# Minibinder replacements at the helical face of a Corynebacterium MarR regulator

A single tryptophan marked the binding site on the target, a DNA-binding transcriptional regulator of the MarR family from Corynebacterium. Around it lay a mostly helical surface of hydrophobic and charged side chains. The starting design was a minibinder of 68 residues with three helices.

Target sequence: MLLKRVRGARITRQLDLTFNESLVLSTIRDNPGITSGDIAEHLQSDKSTISRQLATLHTRGYVDKRKRDGNHRINDLALTSAGARALEQADDTWIRLTEAQLEGWTQREKDDFLALLRKFNAPR

Starting binder sequence: MSEERKLQNALRKAVNVASNPKASKETVRKAIDDAIDAYEEAIKSDPDSGKYIGVAIIIAYLRILLRS

All structures and binding effects were computed rather than measured, and may be mistaken. Each mutant was made from, and compared with, the best design up to that point, called the parent. All replacements were in the binder.

## Asn9 to Ser and Arg12 to Tyr

Versus the parent, this mutant was predicted to bind worse. In helix 1, Asn9 had hydrogen-bonded to target Asp30, while Arg12 had hydrogen-bonded to target Ser22 and Ser26 and formed a salt bridge with Asp91. Tyrosine cannot keep that charge pairing, but no reliable pose emerged to show the new contacts.

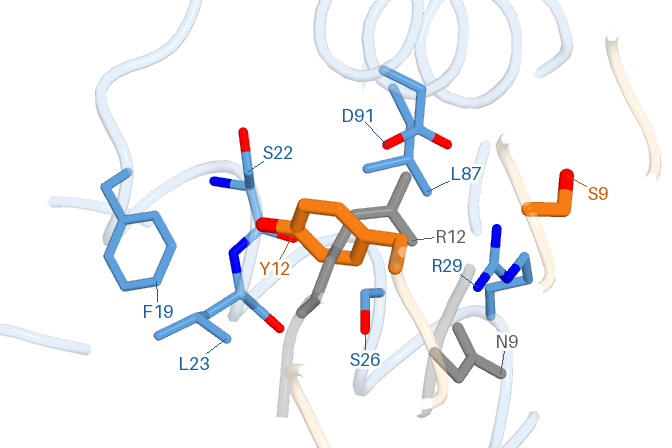
Arg12 to Tyr and Asn9 to Ser near target Ser22, Ser26 and Asp91, with old side chains gray, new ones orange and target residues blue. The close-ups each come from a single predicted structure, whose polar contacts are dashed; the description keeps to bonds found in a majority of the models.

## Arg5 to Tyr, Lys51 to Phe and Ala60 to Arg

The mutant's predicted affinity was far lower than the parent's. Arg5 had formed a salt bridge with target Asp30, and in helix 3, Lys51 and Ala60 had rested against target Ile95 and Leu117. Lost charge pairing or crowding at position 60 may have contributed, although the mutant could not be placed with confidence.

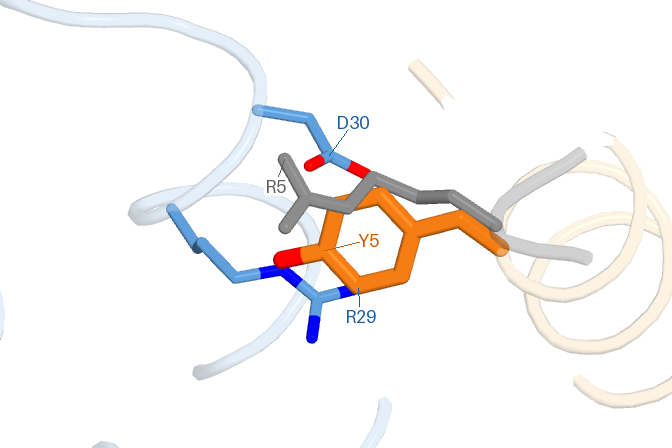
Arg5 to Tyr, overlaid on the parent's pose, near target Arg29 and Asp30.

## Leu11 to Ala, Arg12 to Glu and Glu40 to Asn

These replacements greatly reduced predicted affinity. Leu11 had made no lasting target contact, but Arg12 had paired with target Asp91, and Glu40, in helix 2, with target Arg118. The pose was uncertain; charge reversal at one salt bridge and neutralization at the other were plausible causes.

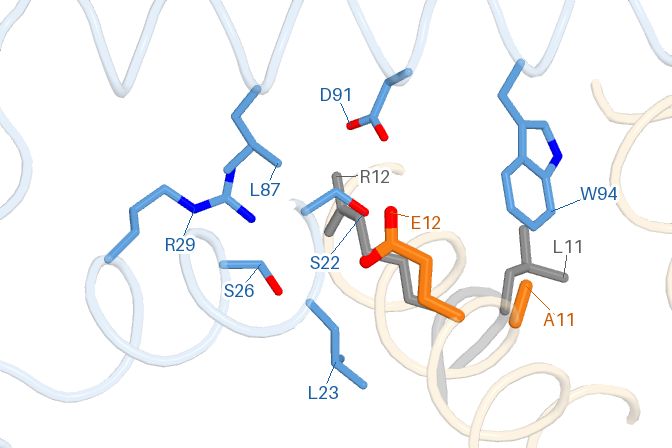
Arg12 to Glu and Leu11 to Ala, overlaid on the parent's pose, near target Ser22, Asp91 and Trp94.

## Asn9 to Lys, Arg12 to Tyr and Arg63 to Lys

Against the parent, this mutant was computed to bind much worse. It altered the residues facing target Asp30 and Asp91, along with Arg63, which had lain against target Asn121. Without a dependable pose, the loss could not be traced to particular contacts.

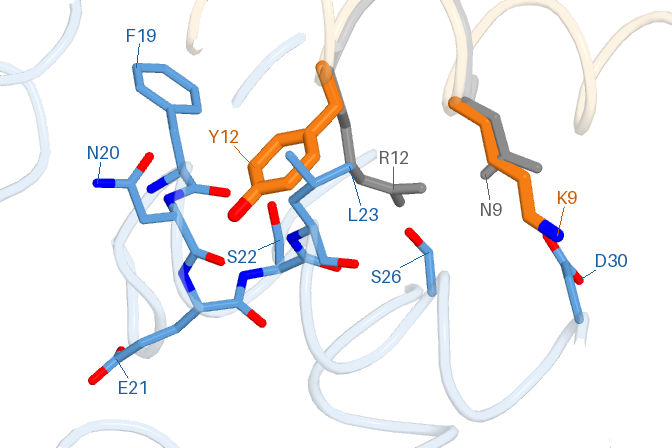
Arg12 to Tyr and Asn9 to Lys, overlaid on the parent's pose, near target Phe19, Leu23 and Asp30.

## Ile36 to Leu and Val55 to Thr

Modelled affinity was much lower for this mutant than for the parent. Ile36, in helix 2, had touched target Arg118, and Val55, in helix 3, target Trp94 and Thr98. Threonine replaces a methyl group with a hydroxyl, which may have suited that aromatic neighbor poorly, but the pose was too uncertain to tell.

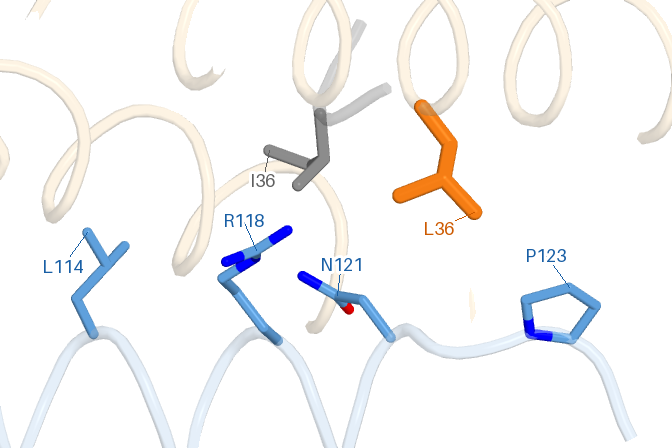
Ile36 to Leu near target Leu114, Arg118 and Asn121.

## Arg5 to Gln, Ile57 to Leu and Ile64 to Lys

This combination sharply reduced predicted affinity and gave no trustworthy pose. Arg5 had paired with target Asp30, Ile57 had packed against target Lys110, Phe113 and Leu114, and Ile64 against target Phe120. Putting a charge beside that last ring was one possible liability.

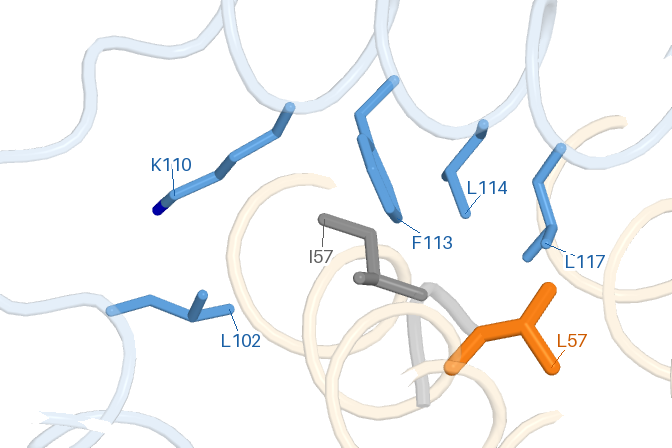
Ile57 to Leu near target Phe113, Leu114 and Leu117.

## Asn9 to Ser and Asn16 to His

Versus the parent, this pair was predicted to bind better. Ser9 kept the hydrogen bond to target Asp30 and added one to target Arg29. Asn16 had touched only target Leu23, whereas His16 also packed against Phe19 and Leu43 and hydrogen-bonded to the Leu43 backbone. A ring with polar nitrogens appeared to suit this boundary between hydrophobic side chains and exposed backbone. Binder Arg5 lost its salt bridge to target Asp30. The mutant became the parent.

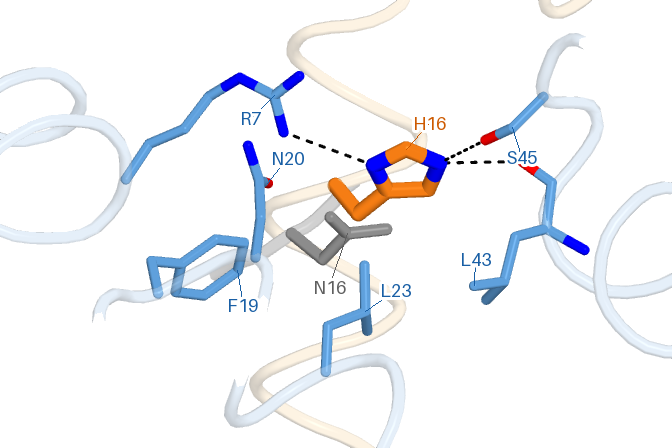
Asn16 to His near target Phe19, Leu23 and Leu43.

## Arg12 to Met and Arg63 to Gly

Computed affinity was far below that of the new parent. Met12 preserved packing against target Phe19, Ser22 and Leu23 but lost the Ser22 hydrogen bond and Asp91 salt bridge. Gly63 gave up contacts with target Asn121 and the Phe120 backbone. Lost polar bonds, or glycine's tendency to destabilize helices, could explain the result.

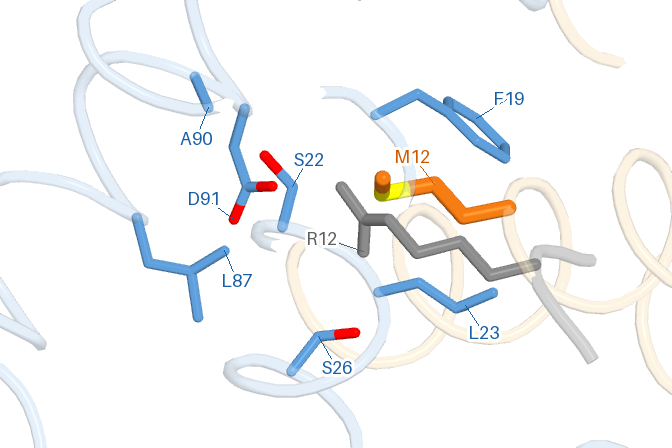
Arg12 to Met near target Phe19, Leu23 and Asp91.

## Gln8 to His, Ile53 to His and Arg67 to Gln

These replacements reduced predicted affinity. His8 retained contact with target Asp91 and reached Ile95, while position 67 stayed clear of the target. In helix 3, His53 gained a backbone hydrogen bond to target Glu99 but lost isoleucine's packing against Phe113 and Leu114. That hydrophobic patch probably preferred an aliphatic partner.

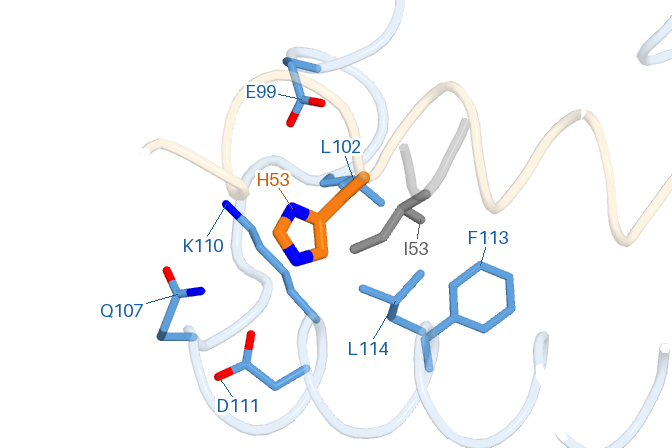
Ile53 to His near target Glu99, Leu102, Phe113 and Leu114.

## Ser9 to Lys, Arg12 to Tyr and Tyr61 to Lys

Relative to the parent, this mutant was expected to bind worse. Tyr12 packed broadly and hydrogen-bonded to target Asp91, but Lys9 only grazed target Asp30 and Asn31, losing serine's hydrogen bonds. Lys61, in helix 3, exchanged packing against target Leu2 and Leu3 for a hydrogen bond to Gln101. The losses at the two lysines may have outweighed any gain.

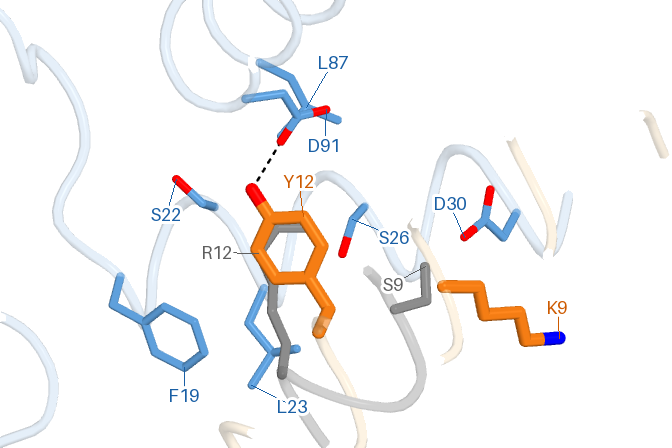
Arg12 to Tyr and Ser9 to Lys near target Leu23, Asp30 and Asp91.

## Gln8 to Met, Arg12 to Tyr and Ile57 to Leu

This mutant's predicted affinity was higher than the parent's. Met8 extended its contacts from target Asp91 to Trp94 and Ile95. Tyr12 packed against target Phe19, Ser22, Leu23, Ser26 and Trp94, replaced the Asp91 salt bridge with a hydrogen bond, and removed a positive charge from beside target Arg29. Leu57 kept target Phe113 but lost Leu117.

Better hydrophobic coverage of the tryptophan was a plausible explanation. Tyr12 and Leu57 had both appeared in poorer mutants, so the gain belonged to the combination. All three replacements were carried forward.

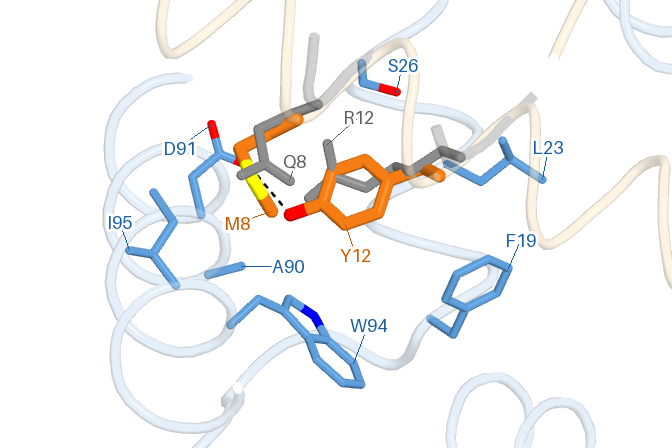
Arg12 to Tyr and Gln8 to Met near target Phe19, Asp91, Trp94 and Ile95.

## Lys13 to Met, Ser24 to Tyr and Ala56 to Ile

Together these replacements greatly lowered modelled affinity. Met13, in helix 1, still touched target His42 but lost lysine's hydrogen bond to it. Tyr24, in the following loop, lost a backbone hydrogen bond to target Gln44. Ile56, in helix 3, gained packing against target Phe113 and Leu114, apparently without compensating.

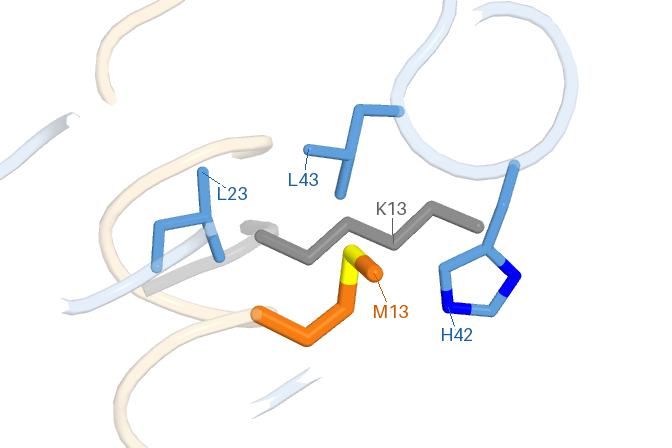
Lys13 to Met near target Leu23, His42 and Leu43.

## Ala23 to Arg and Ala56 to Leu

Versus the parent, this pair was predicted to bind worse. Arg23, in the loop, hydrogen-bonded to the backbone of target Leu43 and Gln44, but binder Asn20 lost its bonds to the same residues. Alanine at position 56 had only brushed target Leu117; leucine packed against it, Phe113 and Leu114. The new contacts did not explain the decline, though the loop may merely have traded partners.

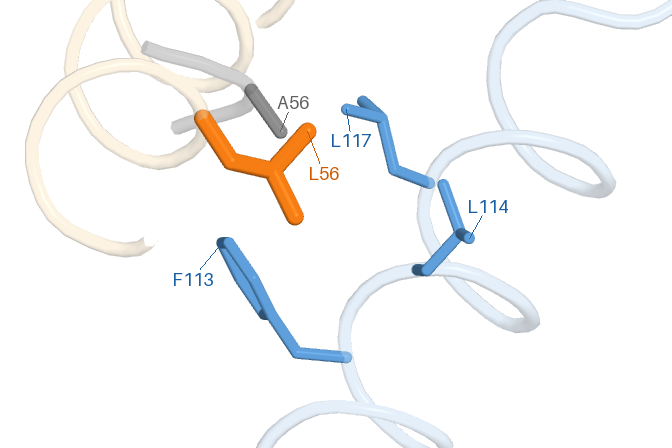
Ala56 to Leu near target Phe113, Leu114 and Leu117.

## His16 to Tyr and Lys22 to Thr

Predicted affinity for this mutant was far lower than for the parent. Tyr16 kept a hydrogen bond to target Ser45 but lost contact with Phe19 and the bond to the Leu43 backbone, suggesting that the larger ring fitted less well. In the loop, Thr22 could not maintain lysine's salt bridge with target Asp46.

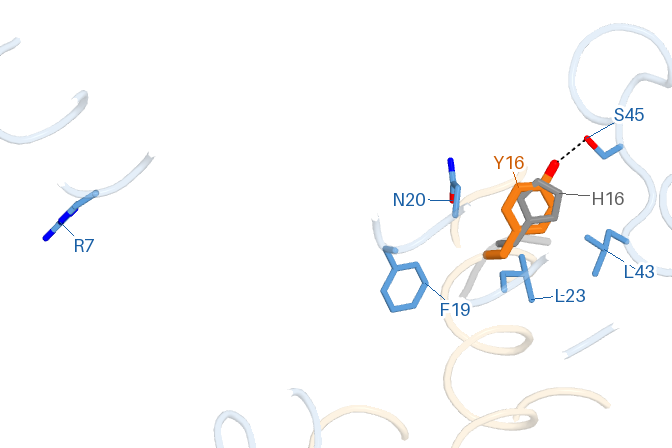
His16 to Tyr near target Phe19, Leu43 and Ser45.

## Glu4 to Tyr, Lys13 to Glu and Leu62 to Pro

These replacements were computed to weaken binding severely, and the pose shifted. Tyr4 turned a like-charge approach to target Asp92 into a hydrogen bond but lost packing against Ile95. Glu13 still hydrogen-bonded to target His42. Pro62 lost contact with target Leu3 and, lacking an amide hydrogen, may have disrupted helix 3.

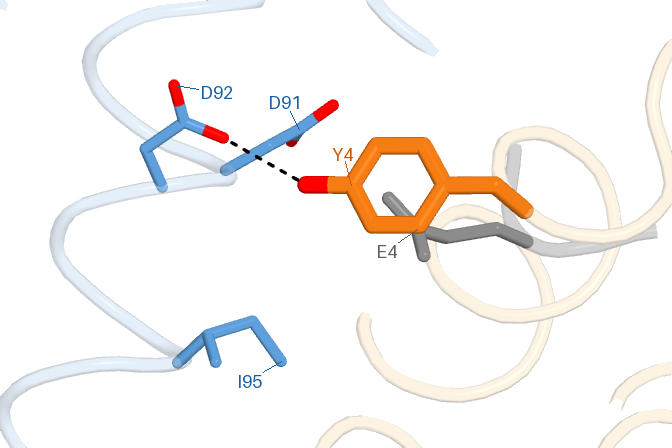
Glu4 to Tyr near target Asp91, Asp92 and Ile95.

## Ala56 to Glu and Ala60 to Val

Against the parent, this pair was predicted to bind much worse. Like the alanines, both new side chains only skimmed target Leu117, with Glu56 also brushing Leu114. These contacts explained little, although a carboxylate near leucines and a β-branched residue within helix 3 could each be costly.

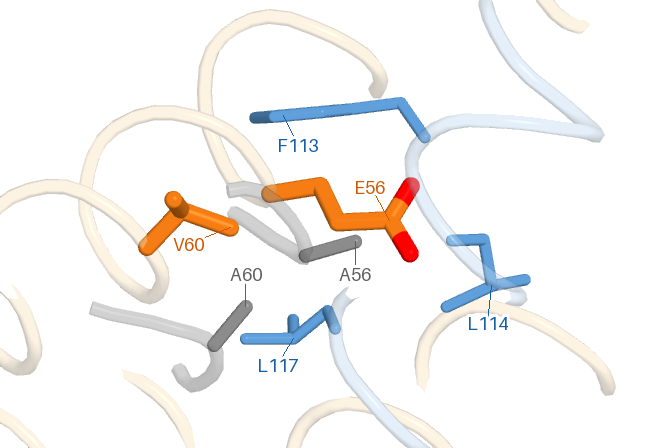
Ala56 to Glu and Ala60 to Val near target Phe113, Leu114 and Leu117.

## Glu4 to Val, Met8 to Val and Leu62 to Arg

The mutant's computed affinity fell far short of the parent's. Val4 left the interface, Val8 lost methionine's packing against target Trp94 and Ile95, and Arg62 lost contact with target Leu3. Valine was probably too short to reach the surface around the tryptophan.

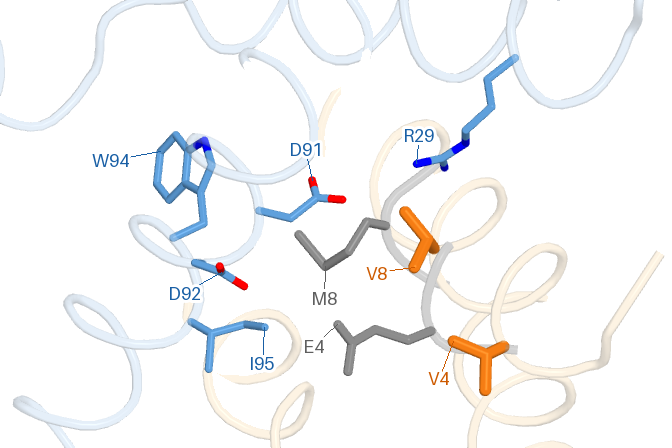
Met8 to Val and Glu4 to Val near target Asp91, Trp94 and Ile95.

## Ser9 to Glu, Val15 to Met and Tyr52 to Arg

This combination strongly reduced predicted affinity and shifted the pose. Glu9 lost serine's hydrogen bonds and brought a negative charge close to target Asp30, a likely source of repulsion. Met15, in helix 1, kept target Phe19 but lost Val6, while Arg52, in helix 3, lay against target Glu99 instead of Ile95.

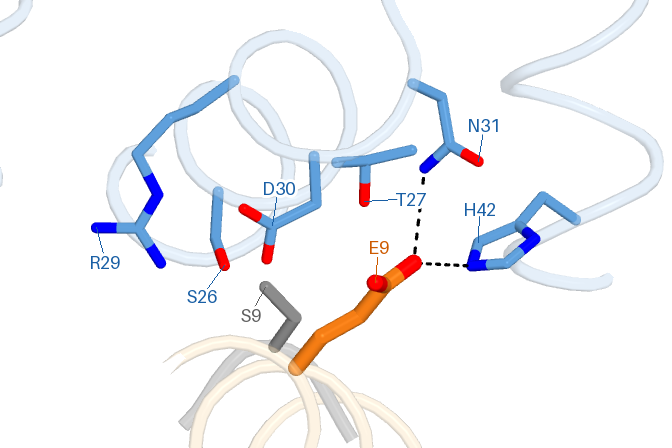
Ser9 to Glu near target Arg29, Asp30 and Asn31.

## Glu4 to Lys, Arg5 to Gln and Ser19 to Asn

Versus the parent, this mutant was predicted to bind better. Lys4 converted the like-charge approach to target Asp92 into a salt bridge and still touched Ile95. Gln5 gave up a salt bridge with target Glu88 but kept its packing and backbone hydrogen bond with target Arg29, now without opposing its charge. Asn19, at the end of helix 1, lost contact with target Leu3 and Arg7. Improved charge matching probably outweighed these losses, and all three replacements were retained.

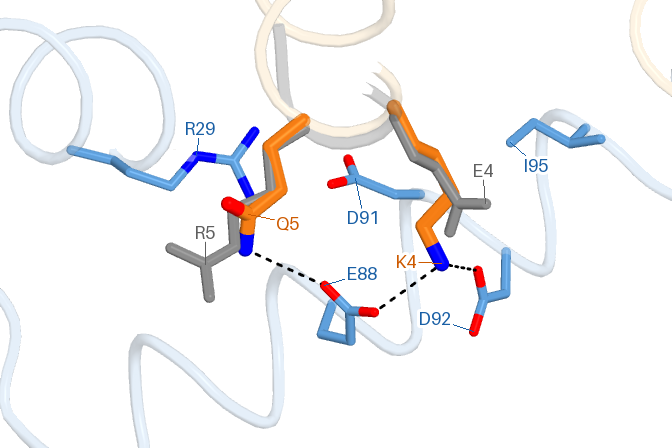
Arg5 to Gln and Glu4 to Lys near target Arg29, Glu88 and Asp92.

## The final design

This last mutant was the best overall, with a confidently modelled interface and far better predicted binding than the starting design. It carried Lys4, Gln5, Met8, Ser9, Tyr12, His16, Asn19 and Leu57.

Final binder sequence: MSEKQKLMSALYKAVHVANNPKASKETVRKAIDDAIDAYEEAIKSDPDSGKYIGVALIIAYLRILLRS

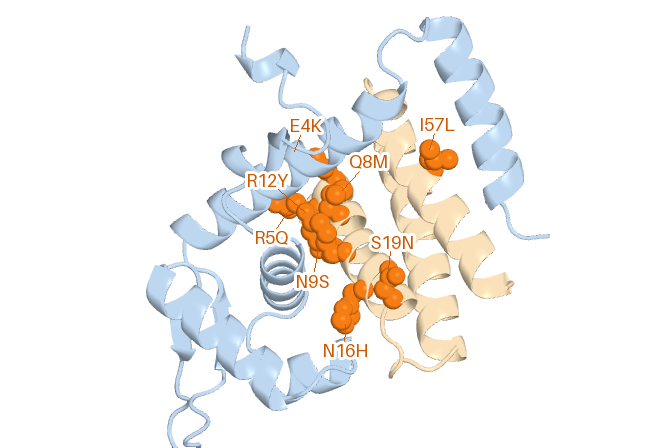
The final complex, with the target pale blue, the binder pale orange and side chains differing from the start shown as orange spheres.

## What the predictions favored

No replacement was tested alone, so these preferences were inferred from combinations. Along binder helix 1, the predictions favored a positive charge at position 4 for target Asp92, a neutral residue at 5 beside target Arg29, and a long hydrophobic side chain at 8 for target Ile95. They also favored a small hydrogen-bonding residue at 9 for target Arg29 and Asp30. Alongside these, tyrosine at 12 covered target Phe19, Leu23 and Trp94 while bonding to Asp91, and histidine at 16 combined packing with bonds to target Leu43 and Ser45.

Elsewhere, the best design kept binder Lys13, Asn20, Lys22 and Ser24 as polar partners for the target stretch from His42 to Asp46, and binder Glu40 for target Arg118. Aliphatic residues at binder positions 53, 57 and 64 covered the target's hydrophobic patch from Phe113 to Phe120.

The predictions disfavored mutants with acidic residues at binder positions 9 or 12, a short side chain at 8, anything tried in place of alanine at 56 or 60, or proline or glycine within helix 3. Extra contacts were not enough when existing hydrogen bonds or hydrophobic packing were given up to make them.